Side-chain swaps in a nanobody against a Dyella glyoxalase-like protein

The nanobody covers a patch of β-strands on its target, a glyoxalase-like domain-containing protein from Dyella, together with a proline-containing loop and the C-terminal tail. This surface mixes acidic side chains with nonpolar ones. All structures and binding effects described here are computed, and none is measured.

Target sequence: MTNGFRSSRDIIIRTEDWDAAVRFYATSLGLEIVQRSENMVGFEAGAFRLYIERGKSHGPVFEFLVPDVQAAKERLLAAGCTLLEENPAVPRCYVRDPFGMTYNIGLLDASAT

Starting nanobody: QVQLVESGGGLVQAEGSLRLSCLVSGDDIYYRTMGWYRQAPGKQREFVARIEKYNFTNYADSVRGRFTISKDNSKKTLYLQMGSLQPEDTAVYYCRLDSSRPYWGQGTQVTVSS

Predicted complex (target, then binder):
Amino acid sequence: MTNGFRSSRDIIIRTEDWDAAVRFYATSLGLEIVQRSENMVGFEAGAFRLYIERGKSHGPVFEFLVPDVQAAKERLLAAGCTLLEENPAVPRCYVRDPFGMTYNIGLLDASAT
Amino acid sequence: QVQLVESGGGLVQAEGSLRLSCLVSGDDIYYRTMGWYRQAPGKQREFVARIEKYNFTNYADSVRGRFTISKDNSKKTLYLQMGSLQPEDTAVYYCRLDSSRPYWGQGTQVTVSS
């Protein structure tokens, strides 16, 4: 069953200038750090959570949740999205849509569907 | 439907090591908060370790530094690497997956002899 997409609260920015970015969001925007690891810091922003991931510059990446990631990927590619990055083992499926949005397709809770 | 099956428990001597596994079917695990809990006879079930979306981890103070939680998304398996085991670690260990509601495995027995 393919239902409408539902967003998560997560937005991810990846950057090589990770320490400076974390300082910026923590001090210049005053966001509360709610999670941290060696390679990622999560901030609470109210309507969304902002995660700063260490790595080659990329994003912002929004997230939509679906019951079947592979099916959604195929549907979006057929609809004109470009695949940017994926890792089937995760799964991670980043697409760019025809209107410039970048997003990951993630799993919706199985029992919610 | 979501099912969790733990394995890897057994009898081990103090200071030994064990690796627990939890195989998940019916869901992917990358986006889910998962964890390990344990229950010793006559005690309440207690938190051991948790791994969240993006691999953020948290541990009970009693196991920090000795236990490591991890997951392998391609195998849909959650792990608990337990080192420096003590008799107080003896318990039934349960895997938990948080989706729209919590799901639990049946548990695997860990017995640490002195």
């Amino acid at each position: 069953m393919t239902n409408g997409f539902r967003s998560s609260r997560d937005i991810i920015i990846r950057t090589e200038d990770w320490d400076a970015a974390v300082r910026f969001y923590a001090t210049s925007l005053g966001l509360e750090i709610v999670q941290r690891s060696e390679n990622m810091v999560g901030f609470e922003a109210g309507a969304f959570r902002l995660y700063i991931e260490r790595g080659k510059s990329h994003g912002p990446v929004f997230e939509f949740l679906v019951p079947d990631v592979q099916a959604a990927k195929e549907r979006l590619l057929a609809a004109g999205c470009t695949l940017l990055e994926e890792n089937p083992a995760v799964p991670r499926c980043y697409v760019r849509d025809p209107f410039g949005m970048t997003y990951n397709i993630g799993l919706l809770d199985a029992s919610a569907t | 439907q979501v099912q969790l099956v733990e394995s890897g428990g057994g009898l081990v001597q103090a200071e030994g090591s064990l690796r627990l596994s939890c195989l998940v079917s019916g869901d992917d695990i990358y986006y889910r908060t998962m964890g390990w809990y344990r229950q010793a006879p006559g005690k309440q079930r207690e938190f051991v370790a948790r791994i969240e979306k993006y691999n953020f981890t948290n541990y009970a103070d009693s196991v920090r530094g000795r236990f490591t939680i991890s997951k392998d998304n391609s195998k849909k398996t959650l792990y608990l690497q337990m080192g420096s085991l003590q008799p107080e670690d003896t318990a039934v260990y349960y895997c938990r997956l948080d989706s729209s509601r919590p799901y639990w495995g049946q548990g695997t027995q860990v017995t640490v002899s002195s």

Numbering is sequential along each chain and follows no antibody scheme. In the starting design, CDR2 lies on the strands, where binder K53 forms salt bridges with target D10 and E63, binder E52 hydrogen-bonds to target Q35, and binder Y54 and F56 meet target M40 and Y51. CDR1 spans the loop and the start of the tail, and CDR3 lies farther along the tail. Each trial makes one or more swaps in the best binder so far, the incumbent, and is compared with it.

Trial 1. G26A+Y30I changes two CDR1 residues: G26 grazes target A110, and Y30 rests on target V90. Applied to this binder, the pair is predicted to be strongly detrimental to binding. The variant cannot be placed reliably on the target. Losing a flexible glycine or adding a β-branched side chain may distort CDR1, but the two effects are not separated.

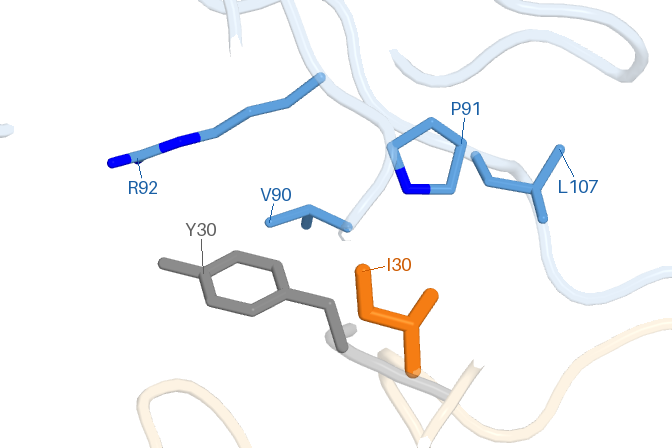
Y30I near target V90, P91, R92 and L107, with the old side chain in gray, the new one in orange and target residues in blue. Dashes in these pictures mark polar contacts in a single prediction; the discussion ignores those that don't recur across predictions.

Trial 2. D28Y replaces a CDR1 aspartate that lies against target L107. With this swap, predicted binding improves, and the variant becomes the incumbent. Y28 keeps that contact and reaches target A89 and P91, while binder Y31 gains contact with target V90. A broad ring probably suits this nonpolar patch better than a short, charged carboxylate.

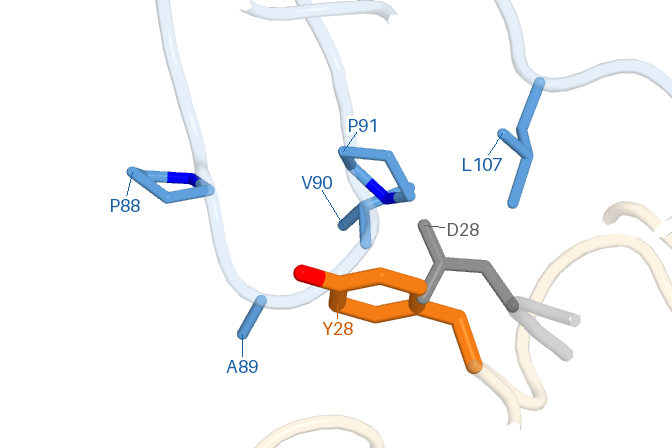
D28Y beside target A89, V90, P91 and L107.

Trial 3. Y54I replaces a CDR2 tyrosine that hydrogen-bonds to target D10 and nestles against D10, I12, M40 and Y51. Modelled binding with Y54I worsens sharply, and no dependable complex emerges. Isoleucine has neither a flat ring nor a hydrogen-bond donor, which suggests that hydrophobicity alone is insufficient here.

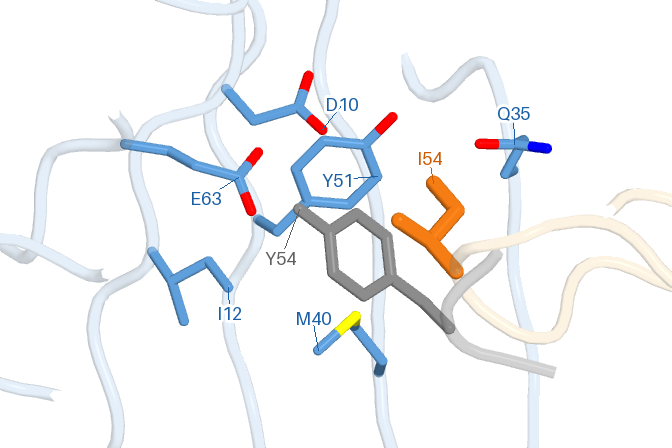
Y54I laid onto the incumbent's pose, among target D10, I12, M40 and Y51.

Trial 4. Y54H puts a smaller ring in place of the same tyrosine, between target D10 and the nonpolar strand residues. From what the model says, it likely diminishes binding. H54 still hydrogen-bonds to target D10 and touches M40 and Y51, but no longer packs against D10 or I12. Retaining part of the tyrosine's role may explain why histidine costs less than isoleucine.

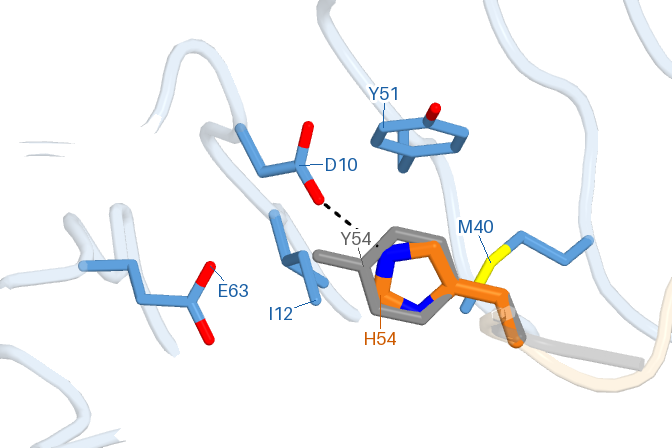
Y54H with target D10, I12, M40 and Y51.

Trial 5. S99H enlarges a CDR3 residue that only brushes target D109 and A110. In this binder, the swap is predicted to be neutral for binding, and it is not kept. H99 settles against target D109, while binder R32 loses its hydrogen bond to the backbone of target L108. The gain and loss may offset each other.

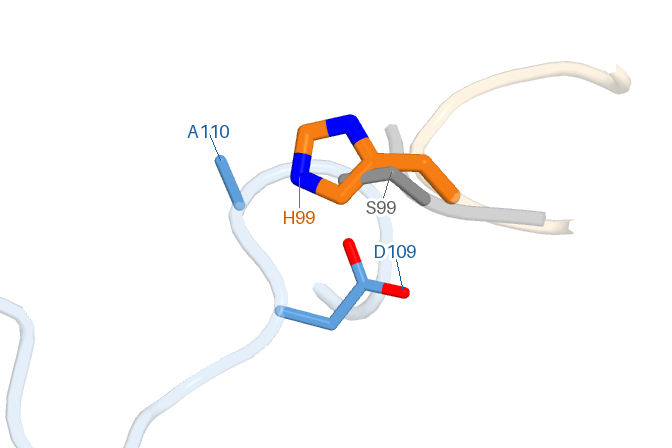
S99H next to target D109 and A110.

Trial 6. R32Y replaces a CDR1 arginine that forms a salt bridge with target D109 and a hydrogen bond to the L108 backbone. Here, predicted binding suffers. Y32 touches target D109 and hydrogen-bonds to the backbones of L107 and D109. Binder Y30 and N73 gain contacts with the target loop, while binder Y28 and Y31 lose some. The new bonds apparently fail to compensate for the lost charge pair and altered packing.

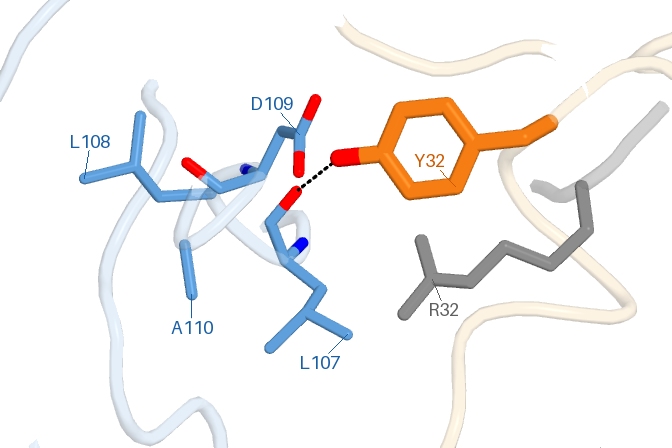
R32Y alongside target L107, L108 and D109.

Trial 7. Y28L+F56I removes two rings: Y28 covers target A89, P91 and L107, and F56 in CDR2 lies across target Q35, R36, S37, M40 and Y51. Computed binding with the pair worsens greatly, and the binder's position becomes uncertain. Branched side chains may cover these surfaces less well than rings, though this trial cannot apportion the loss.

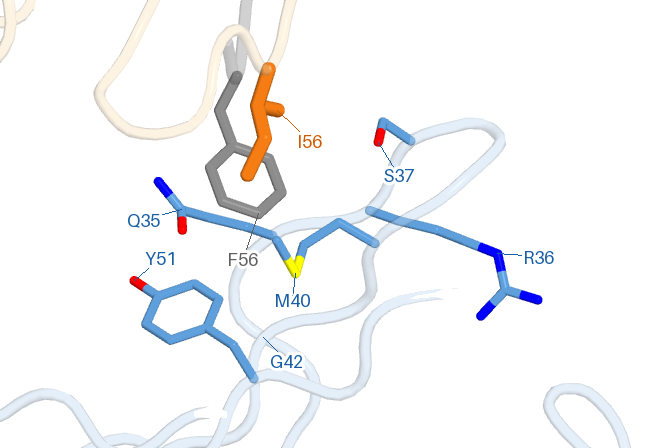
F56I among target Q35, R36, S37, M40 and Y51.

Trial 8. Y103D changes a CDR3 tyrosine that, in the incumbent, just skims target A112. According to the model, it likely has no effect on binding, and the incumbent stays. D103 makes no lasting target contact, and binder R32 loses its hydrogen bond to the target L108 backbone. Position 103 seems peripheral to the interface.

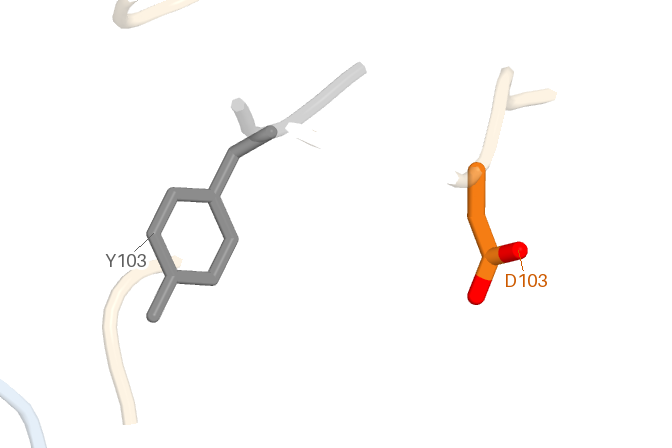
Y103D with the old binder laid onto the new pose and no target residue near enough to draw.

Trial 9. D27N+Y31F removes a charge and a hydroxyl from CDR1. D27 grazes target A110, whereas Y31 contacts target V90, P91, G106 and L107 and hydrogen-bonds to N104 and the P91 backbone. Together, the swaps are predicted to be detrimental to binding. N27 has no stable partner, and F31 shifts to target L65. Binder Y28 loses its packing, although binder I29 reaches target L107 and binder Y30 bonds to target N104. The missing hydroxyl may let CDR1 rearrange, but D27N could also contribute.

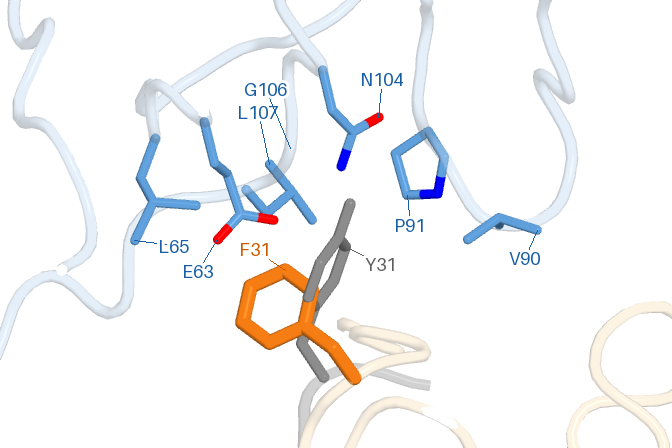
Y31F with target L65, V90, P91, N104 and L107.

Trial 10. D27E+Y54W lengthens the aspartate near target A110 and enlarges the ring that bonds to target D10. With both in place, modelled binding suffers, and the complex is too uncertain for contacts to be read. Tryptophan may be too bulky for the tyrosine's site, although its effect is not isolated from that of D27E.

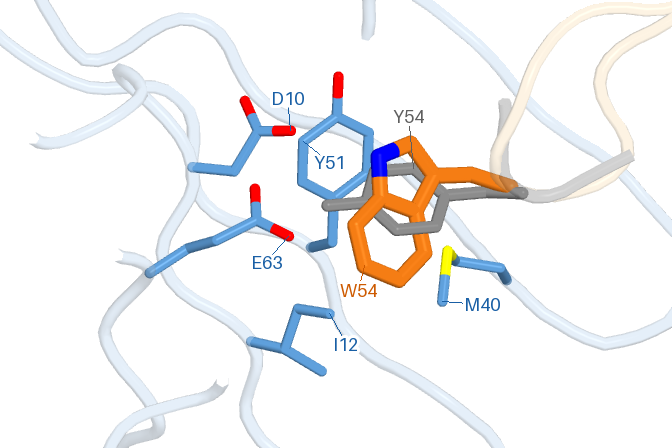
Y54W laid onto the incumbent's pose, near target D10, I12, M40 and Y51.

Trial 11. Y31L alone replaces the tyrosine that links the target loop to target N104. Predicted binding with Y31L worsens. L31 touches target L65 instead, binder Y28 parts from target A89, and binder R32 loses its bond to target L108. Leucine probably lacks the shape and reach to stand in for tyrosine.

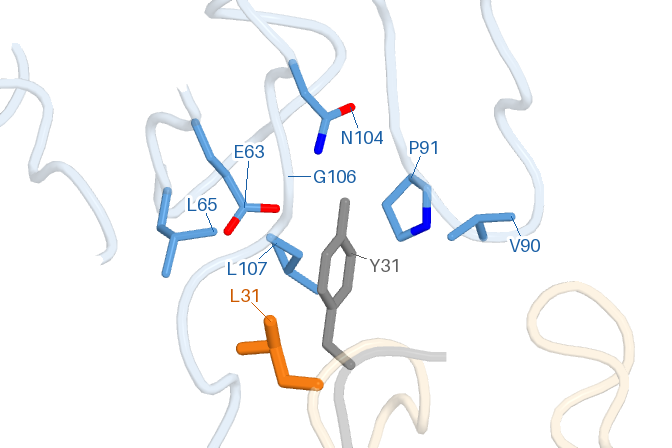
Y31L amid target L65, V90, P91 and N104.

Trial 12. Y28M+S99H changes the ring over target A89, P91 and L107 and the serine near target D109 and A110. From what the model says, the pair likely diminishes binding. M28 retains only target L107, H99 lightly touches target D109 and S111, and binder Y31 loses its hold on target V90 and P91. Because S99H alone appears neutral, the missing ring is the likelier cause.

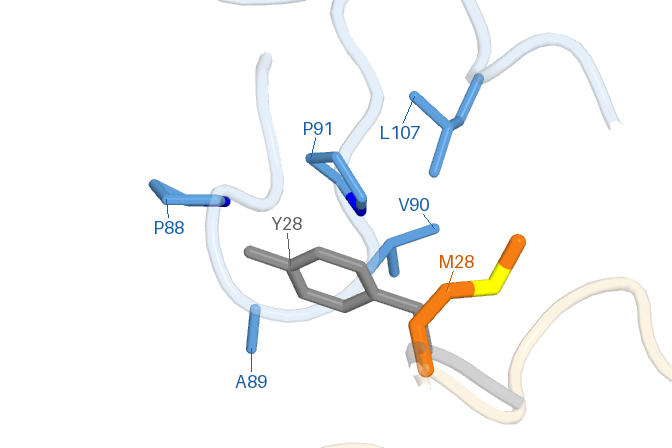
Y28M beside target A89, P91 and L107.

Trial 13. F56Y adds a hydroxyl to the CDR2 ring seated on target Q35, R36, S37, M40 and Y51. Applied to this binder, it is predicted to be highly detrimental to binding. No trustworthy pose results, so contacts cannot explain the loss. The site may lack room for the hydroxyl, or may bury it without a hydrogen-bond partner.

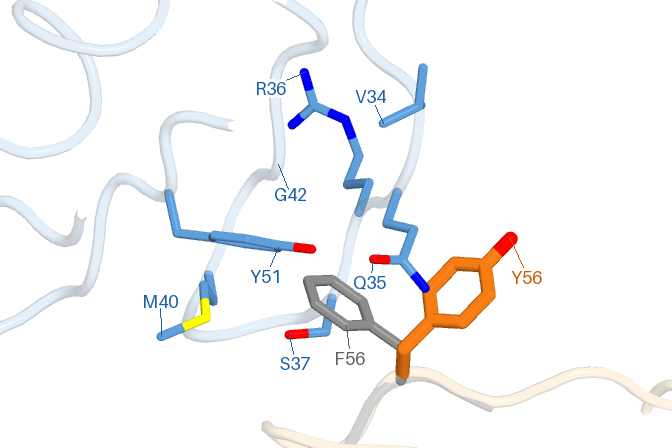
F56Y laid onto the incumbent's pose, with target Q35, S37, M40, G42 and Y51.

Trial 14. Y30G+S99A removes the CDR1 side chain resting on target V90 and trims the CDR3 serine that brushes target D109 and A110. With this pair, predicted binding improves greatly, and both swaps join D28Y in the incumbent. G30 forms a backbone-to-backbone hydrogen bond with target V90, while A99 only grazes target D109. Binder Y28 gains target V90 and framework N73 gains target A89, although binder Y31 loses its contacts with target P91 and N104. Glycine plausibly lets the main chains approach each other, but neither swap is tested alone.

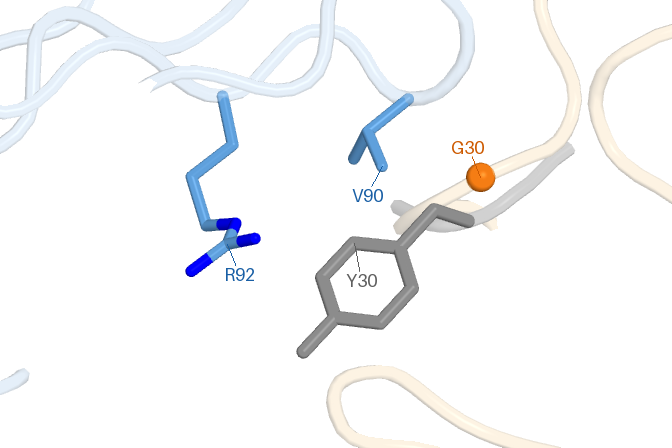
Y30G next to target V90 and R92.

Trial 15. Y31L is made in the new incumbent, where Y31 packs only against target V90. Computed binding with the swap worsens. L31 also touches target V90, so the contacts do not explain the difference. The preference for tyrosine seems to extend beyond its earlier hydrogen bonds.

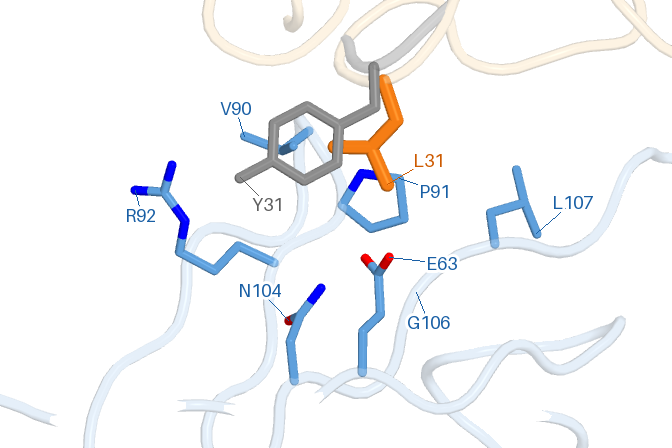
Y31L near target V90, P91, R92 and N104.

Trial 16. Y28L replaces the ring that now spans target A89, V90, P91 and L107. By the model's account, it likely diminishes binding. L28 keeps only target P91, although binder R32 gains packing against target D109, and binder N73 touches target V90 and bonds to its backbone. Like aspartate and methionine, leucine appears to cover too little of this patch.

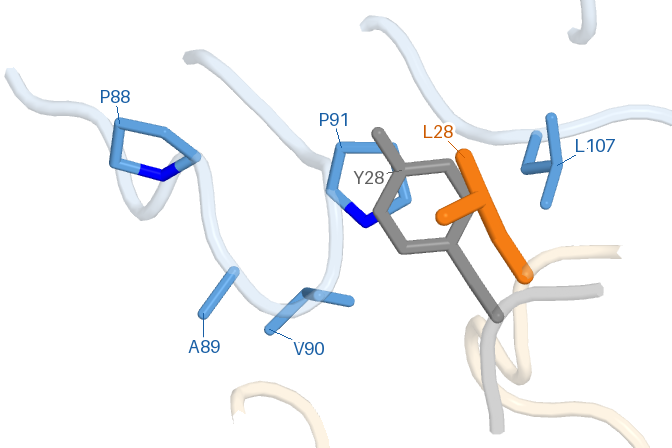
Y28L with target A89, V90, P91 and L107.

The best design overall comes from trial 14 and carries D28Y+Y30G+S99A. It is predicted to bind far better than the starting nanobody, and its interface is modelled with moderate confidence.

Final nanobody: QVQLVESGGGLVQAEGSLRLSCLVSGDYIGYRTMGWYRQAPGKQREFVARIEKYNFTNYADSVRGRFTISKDNSKKTLYLQMGSLQPEDTAVYYCRLDASRPYWGQGTQVTVSS

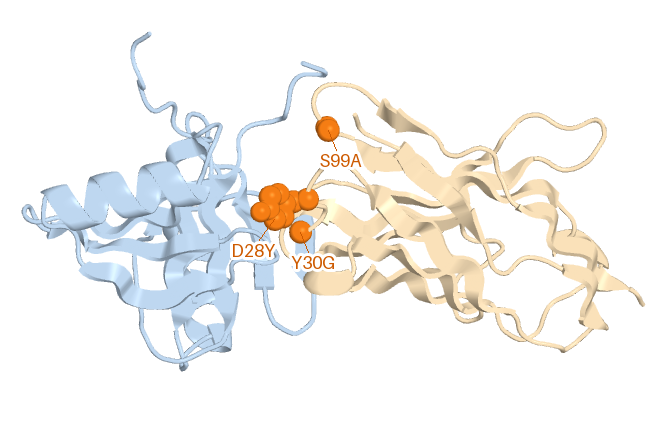
The whole final complex, with the target in pale blue, the binder in pale orange and side chains that differ from the start as orange spheres.

On the target's strands, the predictions favor two closely fitted CDR2 rings. Binder position 54 does best with tyrosine, which bonds to target D10 while covering I12, M40 and Y51, and position 56 with phenylalanine, free of a hydroxyl. Binder E52 and K53 supply polar contacts beside them, but neither is varied.

On the loop and tail, the predictions favor tyrosines at binder positions 28 and 31 and a positively charged arginine at 32 facing target D109. Glycine at 30, introduced together with alanine at 99, is favored where the binder's backbone meets target V90. CDR3 positions 99 and 103 appear tolerant of the single swaps tried. The changes to avoid are aliphatic replacements for the interface tyrosines at 28, 31 and 54, altered rings at 54 or 56, and loss of the charge at 32.